Engineer: The target is the tail assembly chaperone gp38 from Enterobacterales: MKFVNAKIYRPNERKFGEDAIYFISADGEDWYDSYGKFSQQYKLCIEPDSGVVRSVSEDAGRLYPAGFTVVEVDQLPDGFSIDGNWCYADGHVIKRMPTQEELIAQAERQKQTLLTAAANAIAPLQDAVDIGDATPEEVARLQDWKAFRVAVSRVNTAEVPVLFPNIPENR

The starting design is an 81-residue minibinder: KNYYAYNYIGEILKKLLKKLGIKPLDMKFDFDTDSPEEINKFFKIVHDAEEAIENDASEEEKEKLLKKIKDSGLFYIEEED

Predicted starting complex, target first:
Amino acid sequence: MKFVNAKIYRPNERKFGEDAIYFISADGEDWYDSYGKFSQQYKLCIEPDSGVVRSVSEDAGRLYPAGFTVVEVDQLPDGFSIDGNWCYADGHVIKRMPTQEELIAQAERQKQTLLTAAANAIAPLQDAVDIGDATPEEVARLQDWKAFRVAVSRVNTAEVPVLFPNIPENR
Amino acid sequence: KNYYAYNYIGEILKKLLKKLGIKPLDMKFDFDTDSPEEINKFFKIVHDAEEAIENDASEEEKEKLLKKIKDSGLFYIEEED
């Protein structure tokens, strides 16, 4: 059973009064008339277009259906959680594959993390060089980190999958 | 019950708290009630909060809605000083 593309509405007959919220399906069915018709163990709010699971309950009355389609399944996969990584497809919950846009955004966050780490490692080493107090080991580490930062800066995160250079080893 | 990691309600409540200058350490829903009607009335208050945010309602109106949400017993926050 599905409750398709639920949205908030104001019915003429408000069974639970003015101080409750009411939902209607795209098929014109009232939520409170419908949620007793589910027969499977788990009821899921899914995003209508992507199928991503946003809520789960064994009791449909605890779901907020507005903006979602509500579906049902008898089983959830091992490791299932409400983390955006699970989709409903063909009567089952399956692992969601990241979109290309999400992979690009993840790669950009990783790039920025590495650039920040490099900047933090370089700053004190550069200071030691600038005041004439750097050891030969500090000079070598500075060069390693600078080479790393240049390589990271050149990674094209728009072309996934991306490969980042290895973080320099401590000397 | 872990309902709402990317839930519409959680996002609305975060926005309401942000508009009131409140930074919670943690937020928790507690739907330990046998009454679906009680949950549906709570959902109405949350929807009213969404409308208040969208319509740029007064701070007084937003504080009143937050008080209703806290008084419901279905949502808890831990605040920072």

How does it sit on the target?

Analyst: The structures and binding outcomes here are all computed, not measured. The binder's second helix supplies much of the interface: Asn40 hydrogen-bonds to target Tyr32, Lys41 forms a salt bridge with target Asp19, and Phe43 rests against target Leu63 and Tyr64. The binder's first helix also meets target Tyr64, while its N-terminal stretch lies by target Arg54, Val56 and Ile82. Binder Phe31 and Thr33, in a loop, make backbone hydrogen bonds to target Arg62.

Engineer: Does changing binder Lys41 to Arg strengthen, weaken or preserve binding?

Analyst: It preserves it, by this prediction. Arginine keeps the positive charge and still touches target Asp19, but loses the salt bridge and the contact with target Ala20. That salt bridge therefore seems dispensable. Lys41 stays.

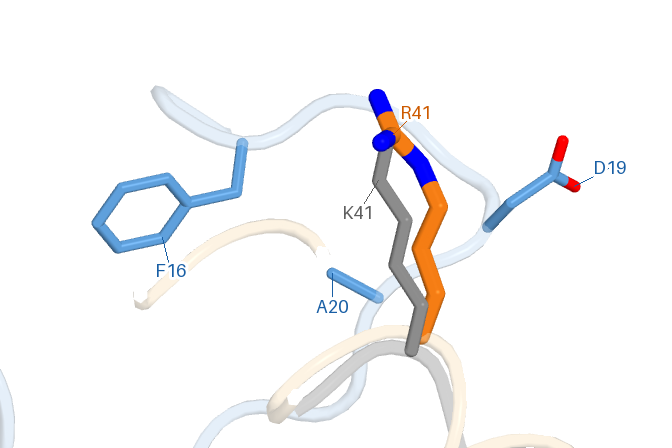
Binder Lys41 to Arg beside target Phe16, Asp19 and Ala20, with the old side chain gray, the new one orange and target residues blue. These views use one predicted model apiece and draw its polar contacts as dashes; some don't hold up in repeat predictions, and the text doesn't count them.

Engineer: What is the expected affinity change for binder Phe43 to Tyr?

Analyst: None to speak of. Tyrosine reaches target Ile21, Phe23 and Tyr32, and hydrogen-bonds to target Trp31 and the backbone of Gly61 and Leu63. However, the binder shifts and loses contacts elsewhere, including its Thr33 hydrogen bond, which may cancel the gains. Phe43 stays.

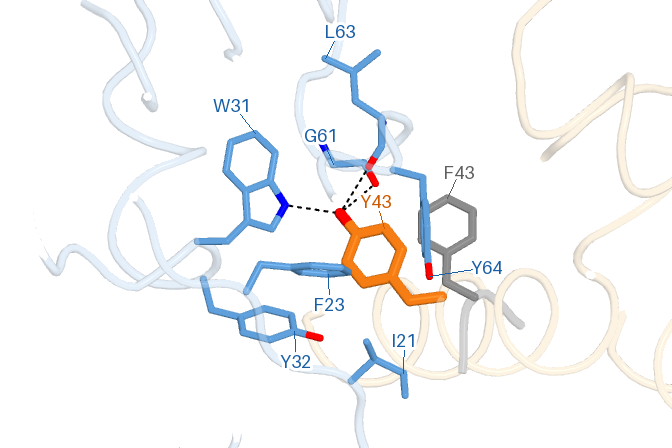
Binder Phe43 to Tyr among target Ile21, Phe23, Trp31, Leu63 and Tyr64.

Engineer: Could binder Asn40 to Ser boost binding?

Analyst: Yes, a large boost is predicted. Serine keeps the hydrogen bond to target Tyr32, adds contact with target Phe16, and bonds to the backbone of target Ile21 through both its side chain and its backbone. Binder Pro36 also meets target Phe16. The shorter side chain probably lets the helix settle closer. This becomes the best design so far.

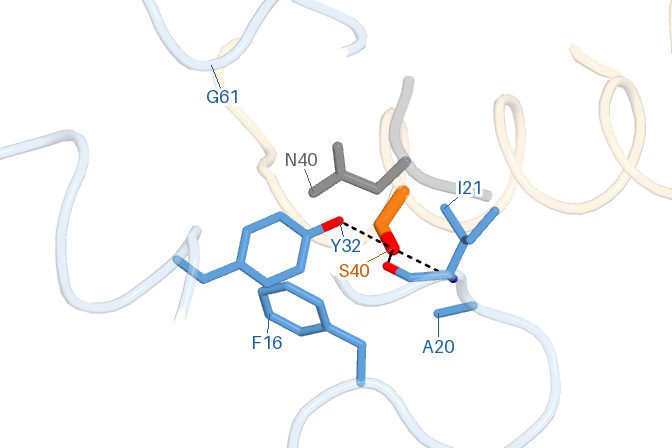
Binder Asn40 to Ser with target Phe16, Ile21 and Tyr32.

Engineer: Is binding better after binder Ile9 to Leu, Ile39 to Val and Lys41 to Phe?

Analyst: No, it is predicted to be far worse. Leu9 loses hold of target Tyr64, Val39 only grazes target Gly61, and uncharged Phe41 cannot form a salt bridge with target Asp19. The binder shifts, and although its Lys68 takes over that bridge, its Tyr8 also leaves target Tyr64. No single substitution can be blamed, and none is kept.

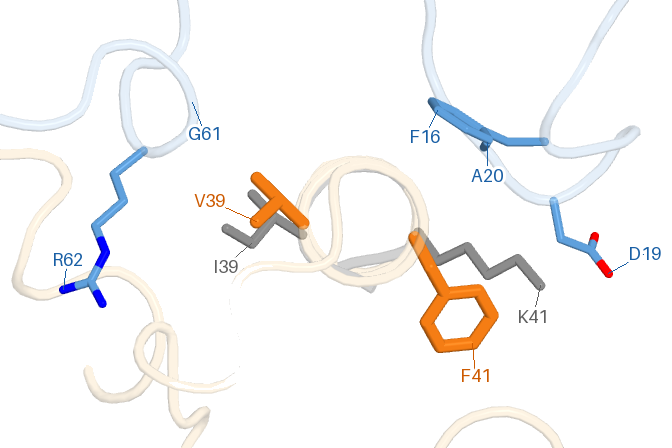
Binder Lys41 to Phe and Ile39 to Val near target Asp19, Gly61 and Arg62.

Engineer: With Ala5 to Val, does the binder hold on as well as before?

Analyst: Just as well, in the model. Alanine sits against target Ile82, whereas the bulkier valine only brushes target Arg62, and binder Tyr4 loses its packing there. These losses apparently cost little, but Ala5 stays.

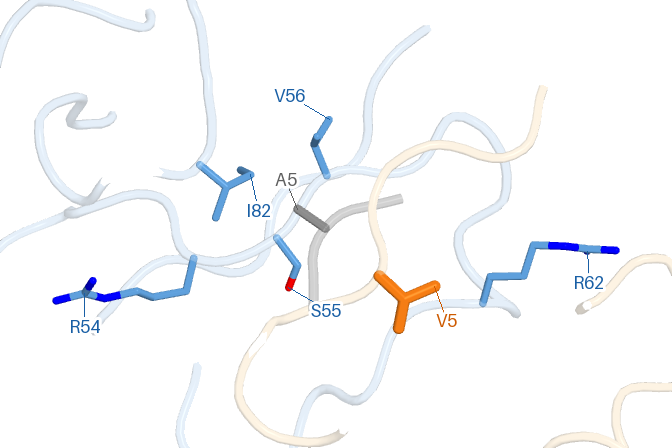
Binder Ala5 to Val near target Val56, Arg62 and Ile82.

Engineer: Which direction does binding move with binder Asp32 to Glu?

Analyst: Nowhere; the prediction stays flat. Aspartate has no stable target contact, and the longer glutamate scarcely reaches target Arg62. Binder Asp34 also comes near the like-charged target Asp59. The position seems peripheral, and Asp32 stays.

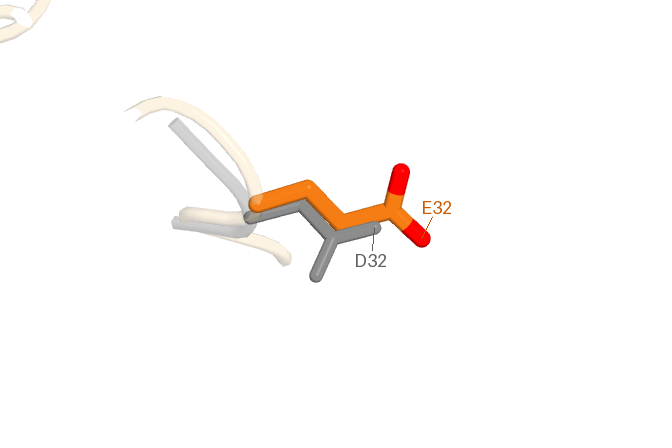
Binder Asp32 to Glu, with no target residue close enough to draw.

Engineer: What is your estimate for binder Tyr3 to Phe, Tyr4 to His and Phe31 to Trp: stronger, weaker or preserved binding?

Analyst: Preserved, as computed. Phe3 gains packing with target Tyr42 and Leu76 and backbone hydrogen bonds with target Glu58, while His4 bonds to target Ser57. Binder Trp31 meets target Arg62 as phenylalanine does. Binder Ser40 loses its backbone pairing with target Ile21, possibly offsetting the gains. The mutant is set aside.

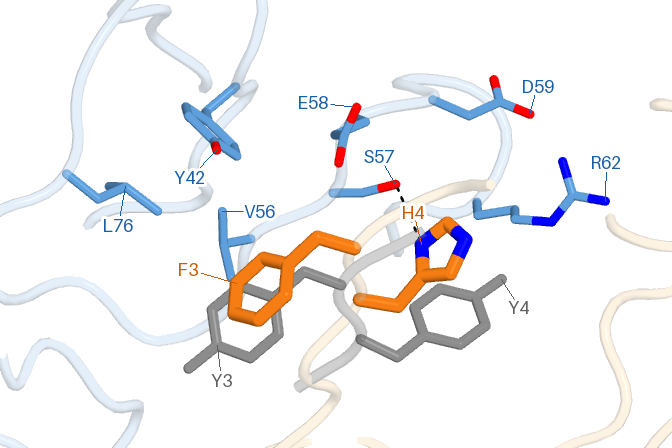
Binder Tyr3 to Phe and Tyr4 to His with target Tyr42, Ser57, Glu58 and Arg62.

Engineer: What affinity change is expected from binder Asn7 to Ser, Tyr8 to Lys and Ser40 to Asn?

Analyst: A predicted decrease. Ser7 bonds to the backbone of target Arg54 and Lys8 adds contact with target Phe68, but Asn40 gives up target Ile21 and Phe16. Given the earlier result at position 40, that reversal is the likeliest cause. None is carried forward.

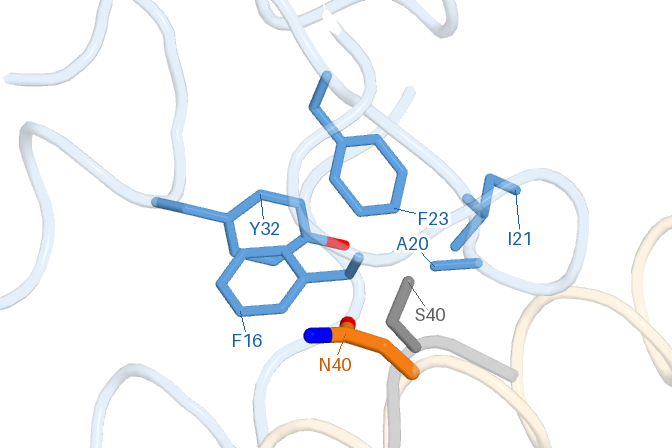
Binder Ser40 to Asn beside target Phe16, Ile21 and Tyr32.

Engineer: Could binder Phe43 to Ile improve binding?

Analyst: No, it is expected to reduce it. Isoleucine keeps target Tyr64 but trades target Leu63 for Ile21, and binder Tyr4 and Ala5 lose packing too. A branched side chain probably fills this hydrophobic site less well than a flat ring. Phe43 stays.

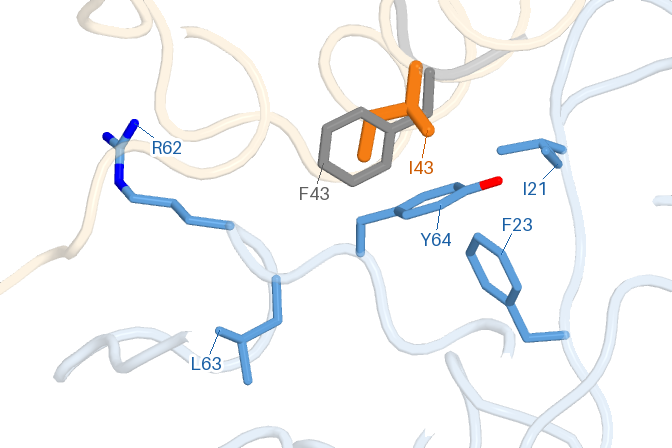
Binder Phe43 to Ile among target Ile21, Leu63 and Tyr64.

Engineer: Is binding better after binder Lys1 to His, Tyr3 to Leu and Tyr8 to Lys, or not?

Analyst: Better, the prediction says. His1 turns a glancing contact with target Glu58 into a backbone hydrogen bond. Leu3 keeps target Val56 and exchanges target Phe80 for Tyr42. Lys8 spans target Tyr64 and Phe68, plausibly laying its long carbon chain against the rings. Binder Thr33 loses its bond to target Arg62. The credit cannot be divided, and all three enter the best design so far.

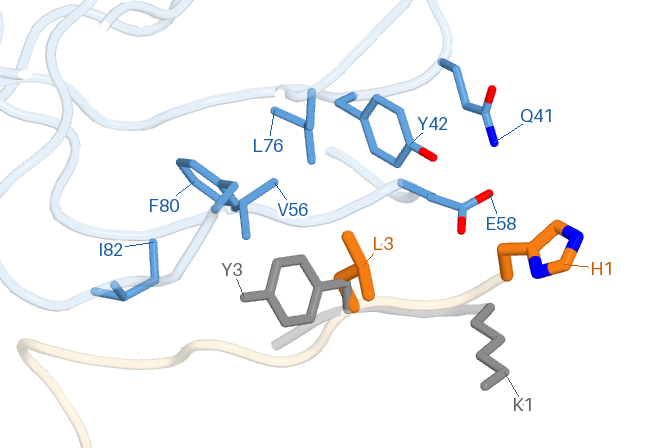
Binder Tyr3 to Leu and Lys1 to His near target Tyr42, Val56 and Glu58.

Engineer: Does the binder hold on as well with Phe43 to Leu?

Analyst: No, less well in the model. Leucine keeps target Tyr64 and swaps target Leu63 for Phe23, while binder Tyr4, Ala5 and Asn7 lose packing. As with isoleucine, hydrophobicity alone seems insufficient, so the ring stays.

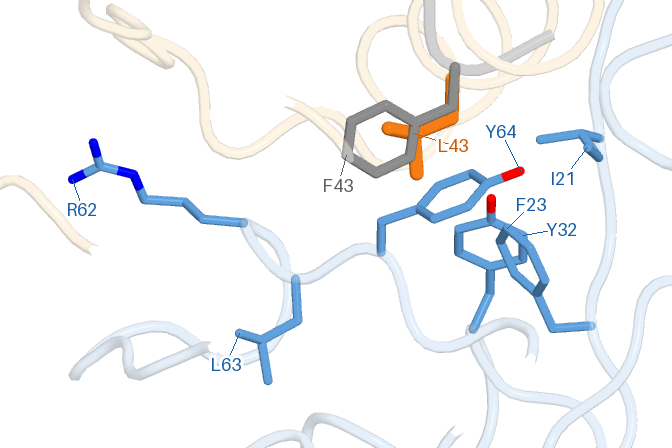
Binder Phe43 to Leu among target Phe23, Leu63 and Tyr64.

Engineer: Which way does binding move with binder Ser40 to Asn alone?

Analyst: Sharply downward, by prediction. Asparagine still bonds to target Tyr32, but the hydrogen bonds to target Ile21 vanish, and neither it nor binder Pro36 rests on target Phe16. Binder Asn7 also leaves target Arg54. This supports a tight site suited to a small polar residue. Ser40 stays.

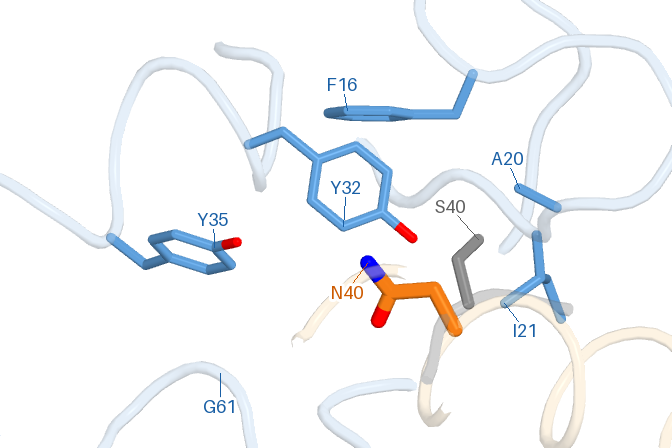
Binder Ser40 to Asn with target Phe16, Ile21, Tyr32 and Tyr35.

Engineer: Would binder Tyr6 to Asp strengthen, weaken or preserve binding?

Analyst: Strengthen it, by this computed estimate. In the best design so far, tyrosine only skims target Arg62. Aspartate sits against target Ser55 and hydrogen-bonds to it, while binder Leu3 and Asn7 gain backbone bonds to target Glu58 and Arg54, respectively. A short hydrogen-bond acceptor may help this stretch align with the target's strand. Asp6 is carried forward.

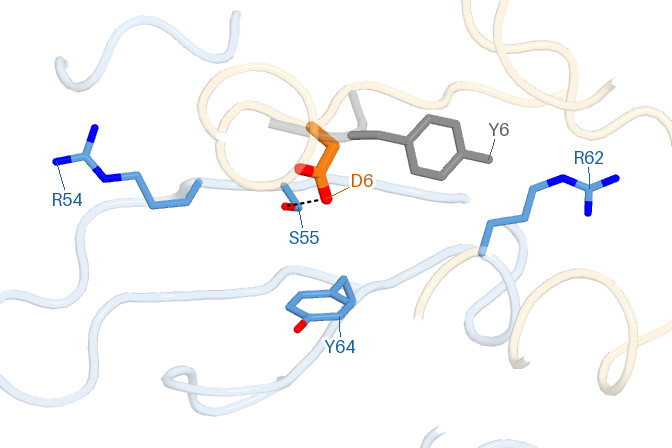
Binder Tyr6 to Asp near target Arg54, Ser55 and Arg62.

Engineer: What is the expected affinity change for binder Lys8 to Gln?

Analyst: A large predicted decrease. Glutamine keeps target Tyr64 and Phe68 and adds hydrogen bonds to target Ser55 and the Tyr64 backbone. Yet binder Asp6 loses its bond to that serine, and binder Leu3 and Asn7 lose backbone pairing. Glutamine may compete with Asp6 and unsettle the strand, so new bonds need not mean a net gain. Lys8 stays.

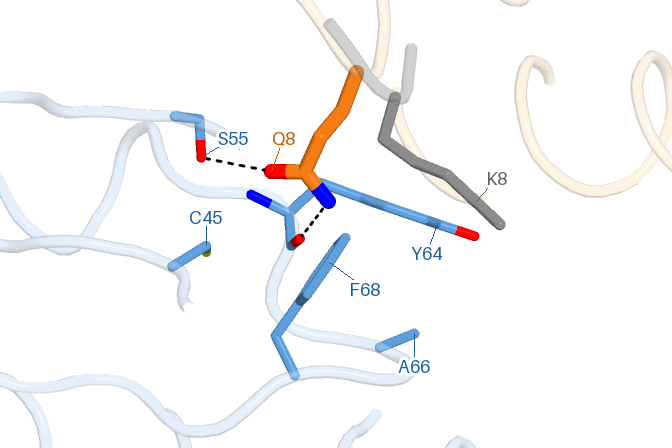
Binder Lys8 to Gln with target Ser55, Tyr64 and Phe68.

Engineer: Could binder Asp6 to Glu, Phe43 to Asp and Glu50 to Asp boost binding?

Analyst: No, predicted binding falls steeply. The mutant cannot be placed reliably, so its contacts are unknown. It lengthens the partner of target Ser55, shortens a residue that hardly meets target Tyr64, and replaces the ring at 43 with a charge. Burying that charge is plausibly costly, though its effect is not isolated. None is kept.

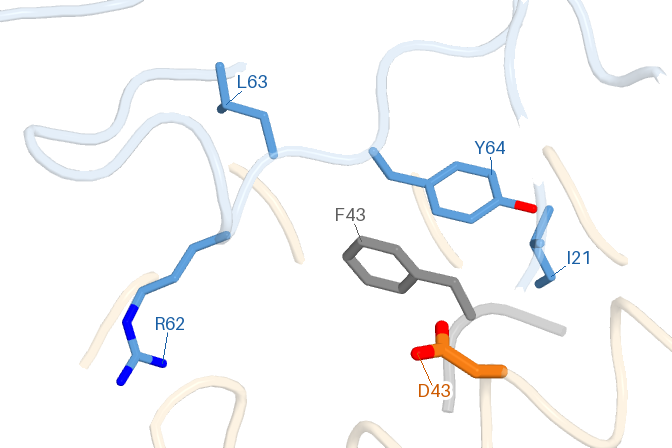
Binder Phe43 to Asp with target Ile21, Arg62, Leu63 and Tyr64.

Engineer: Is binding better after binder Asn2 to Glu, Asp32 to Glu and Phe43 to Glu?

Analyst: No, it is predicted to be much worse, again without a trustworthy bound arrangement. Binder Asn2 has little target contact, and Asp32 to Glu alone is neutral in an earlier design. Suspicion therefore falls on the acid at 43. This mutant is dropped too.

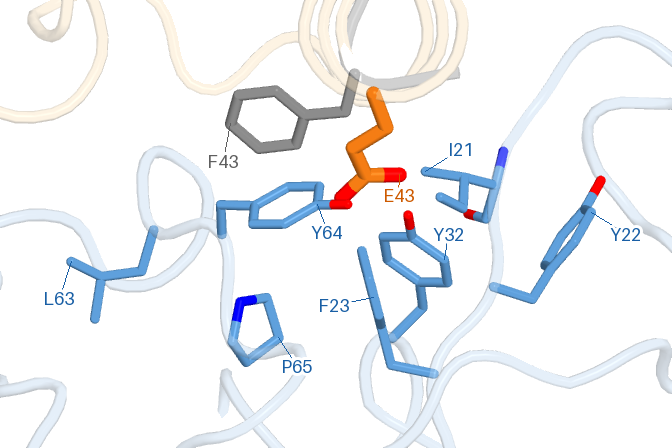
Binder Phe43 to Glu, laid onto the earlier design's pose, among target Ile21, Phe23, Leu63 and Tyr64.

Engineer: Does the binder still hold on as well with Asn2 to Gly?

Analyst: Yes, equally well in the model. Both residues merely brush target Glu58, so the side chain appears to contribute little. Asn2 stays.

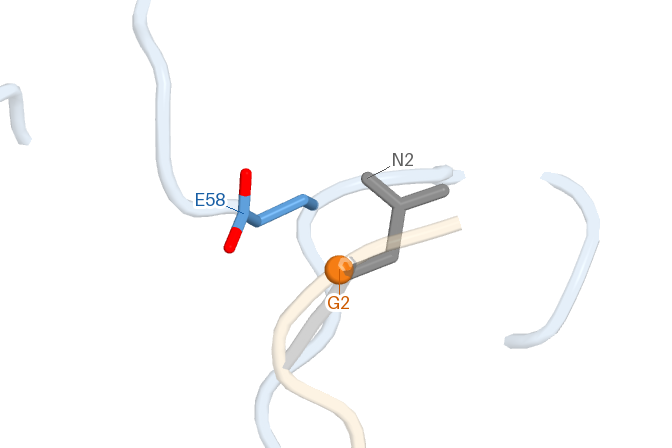
Binder Asn2 to Gly beside target Glu58.

Engineer: Which design is best overall?

Analyst: The binder carrying Lys1 to His, Tyr3 to Leu, Tyr6 to Asp, Tyr8 to Lys and Asn40 to Ser. Its predicted binding is far better than the starting design's, and its interface is modelled with confidence. Its sequence is: HNLYADNKIGEILKKLLKKLGIKPLDMKFDFDTDSPEEISKFFKIVHDAEEAIENDASEEEKEKLLKKIKDSGLFYIEEED

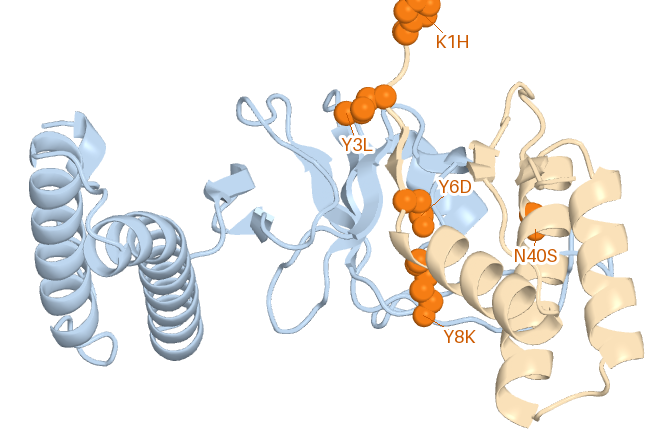
The whole final complex, with the target pale blue, the binder pale orange and side chains that differ from the start as orange spheres.

Engineer: What does this target want from a binder?

Analyst: The predictions favor two anchors on the binder's second helix. At position 40, they prefer a small polar serine that bonds to target Ile21 and Tyr32. At 43, they prefer an aromatic ring by target Leu63 and Tyr64, with phenylalanine and tyrosine about equal.

They also favor an N-terminal stretch whose backbone pairs with target Arg54, Val56 and Glu58. That goes with a short acceptor, aspartate, at binder position 6 for target Ser55, and lysine at 8 across target Tyr64 and Phe68. Binder His1 and Leu3 fit too, though their benefit appears only in combination with Lys8.

Single substitutions at binder positions 2, 5, 32 and 41 make little predicted difference. The predictions argue against asparagine at 40, glutamine at 8, and aliphatic or, probably, acidic side chains at 43. Extra contacts seem to help little when they displace the backbone hydrogen bonds already in place.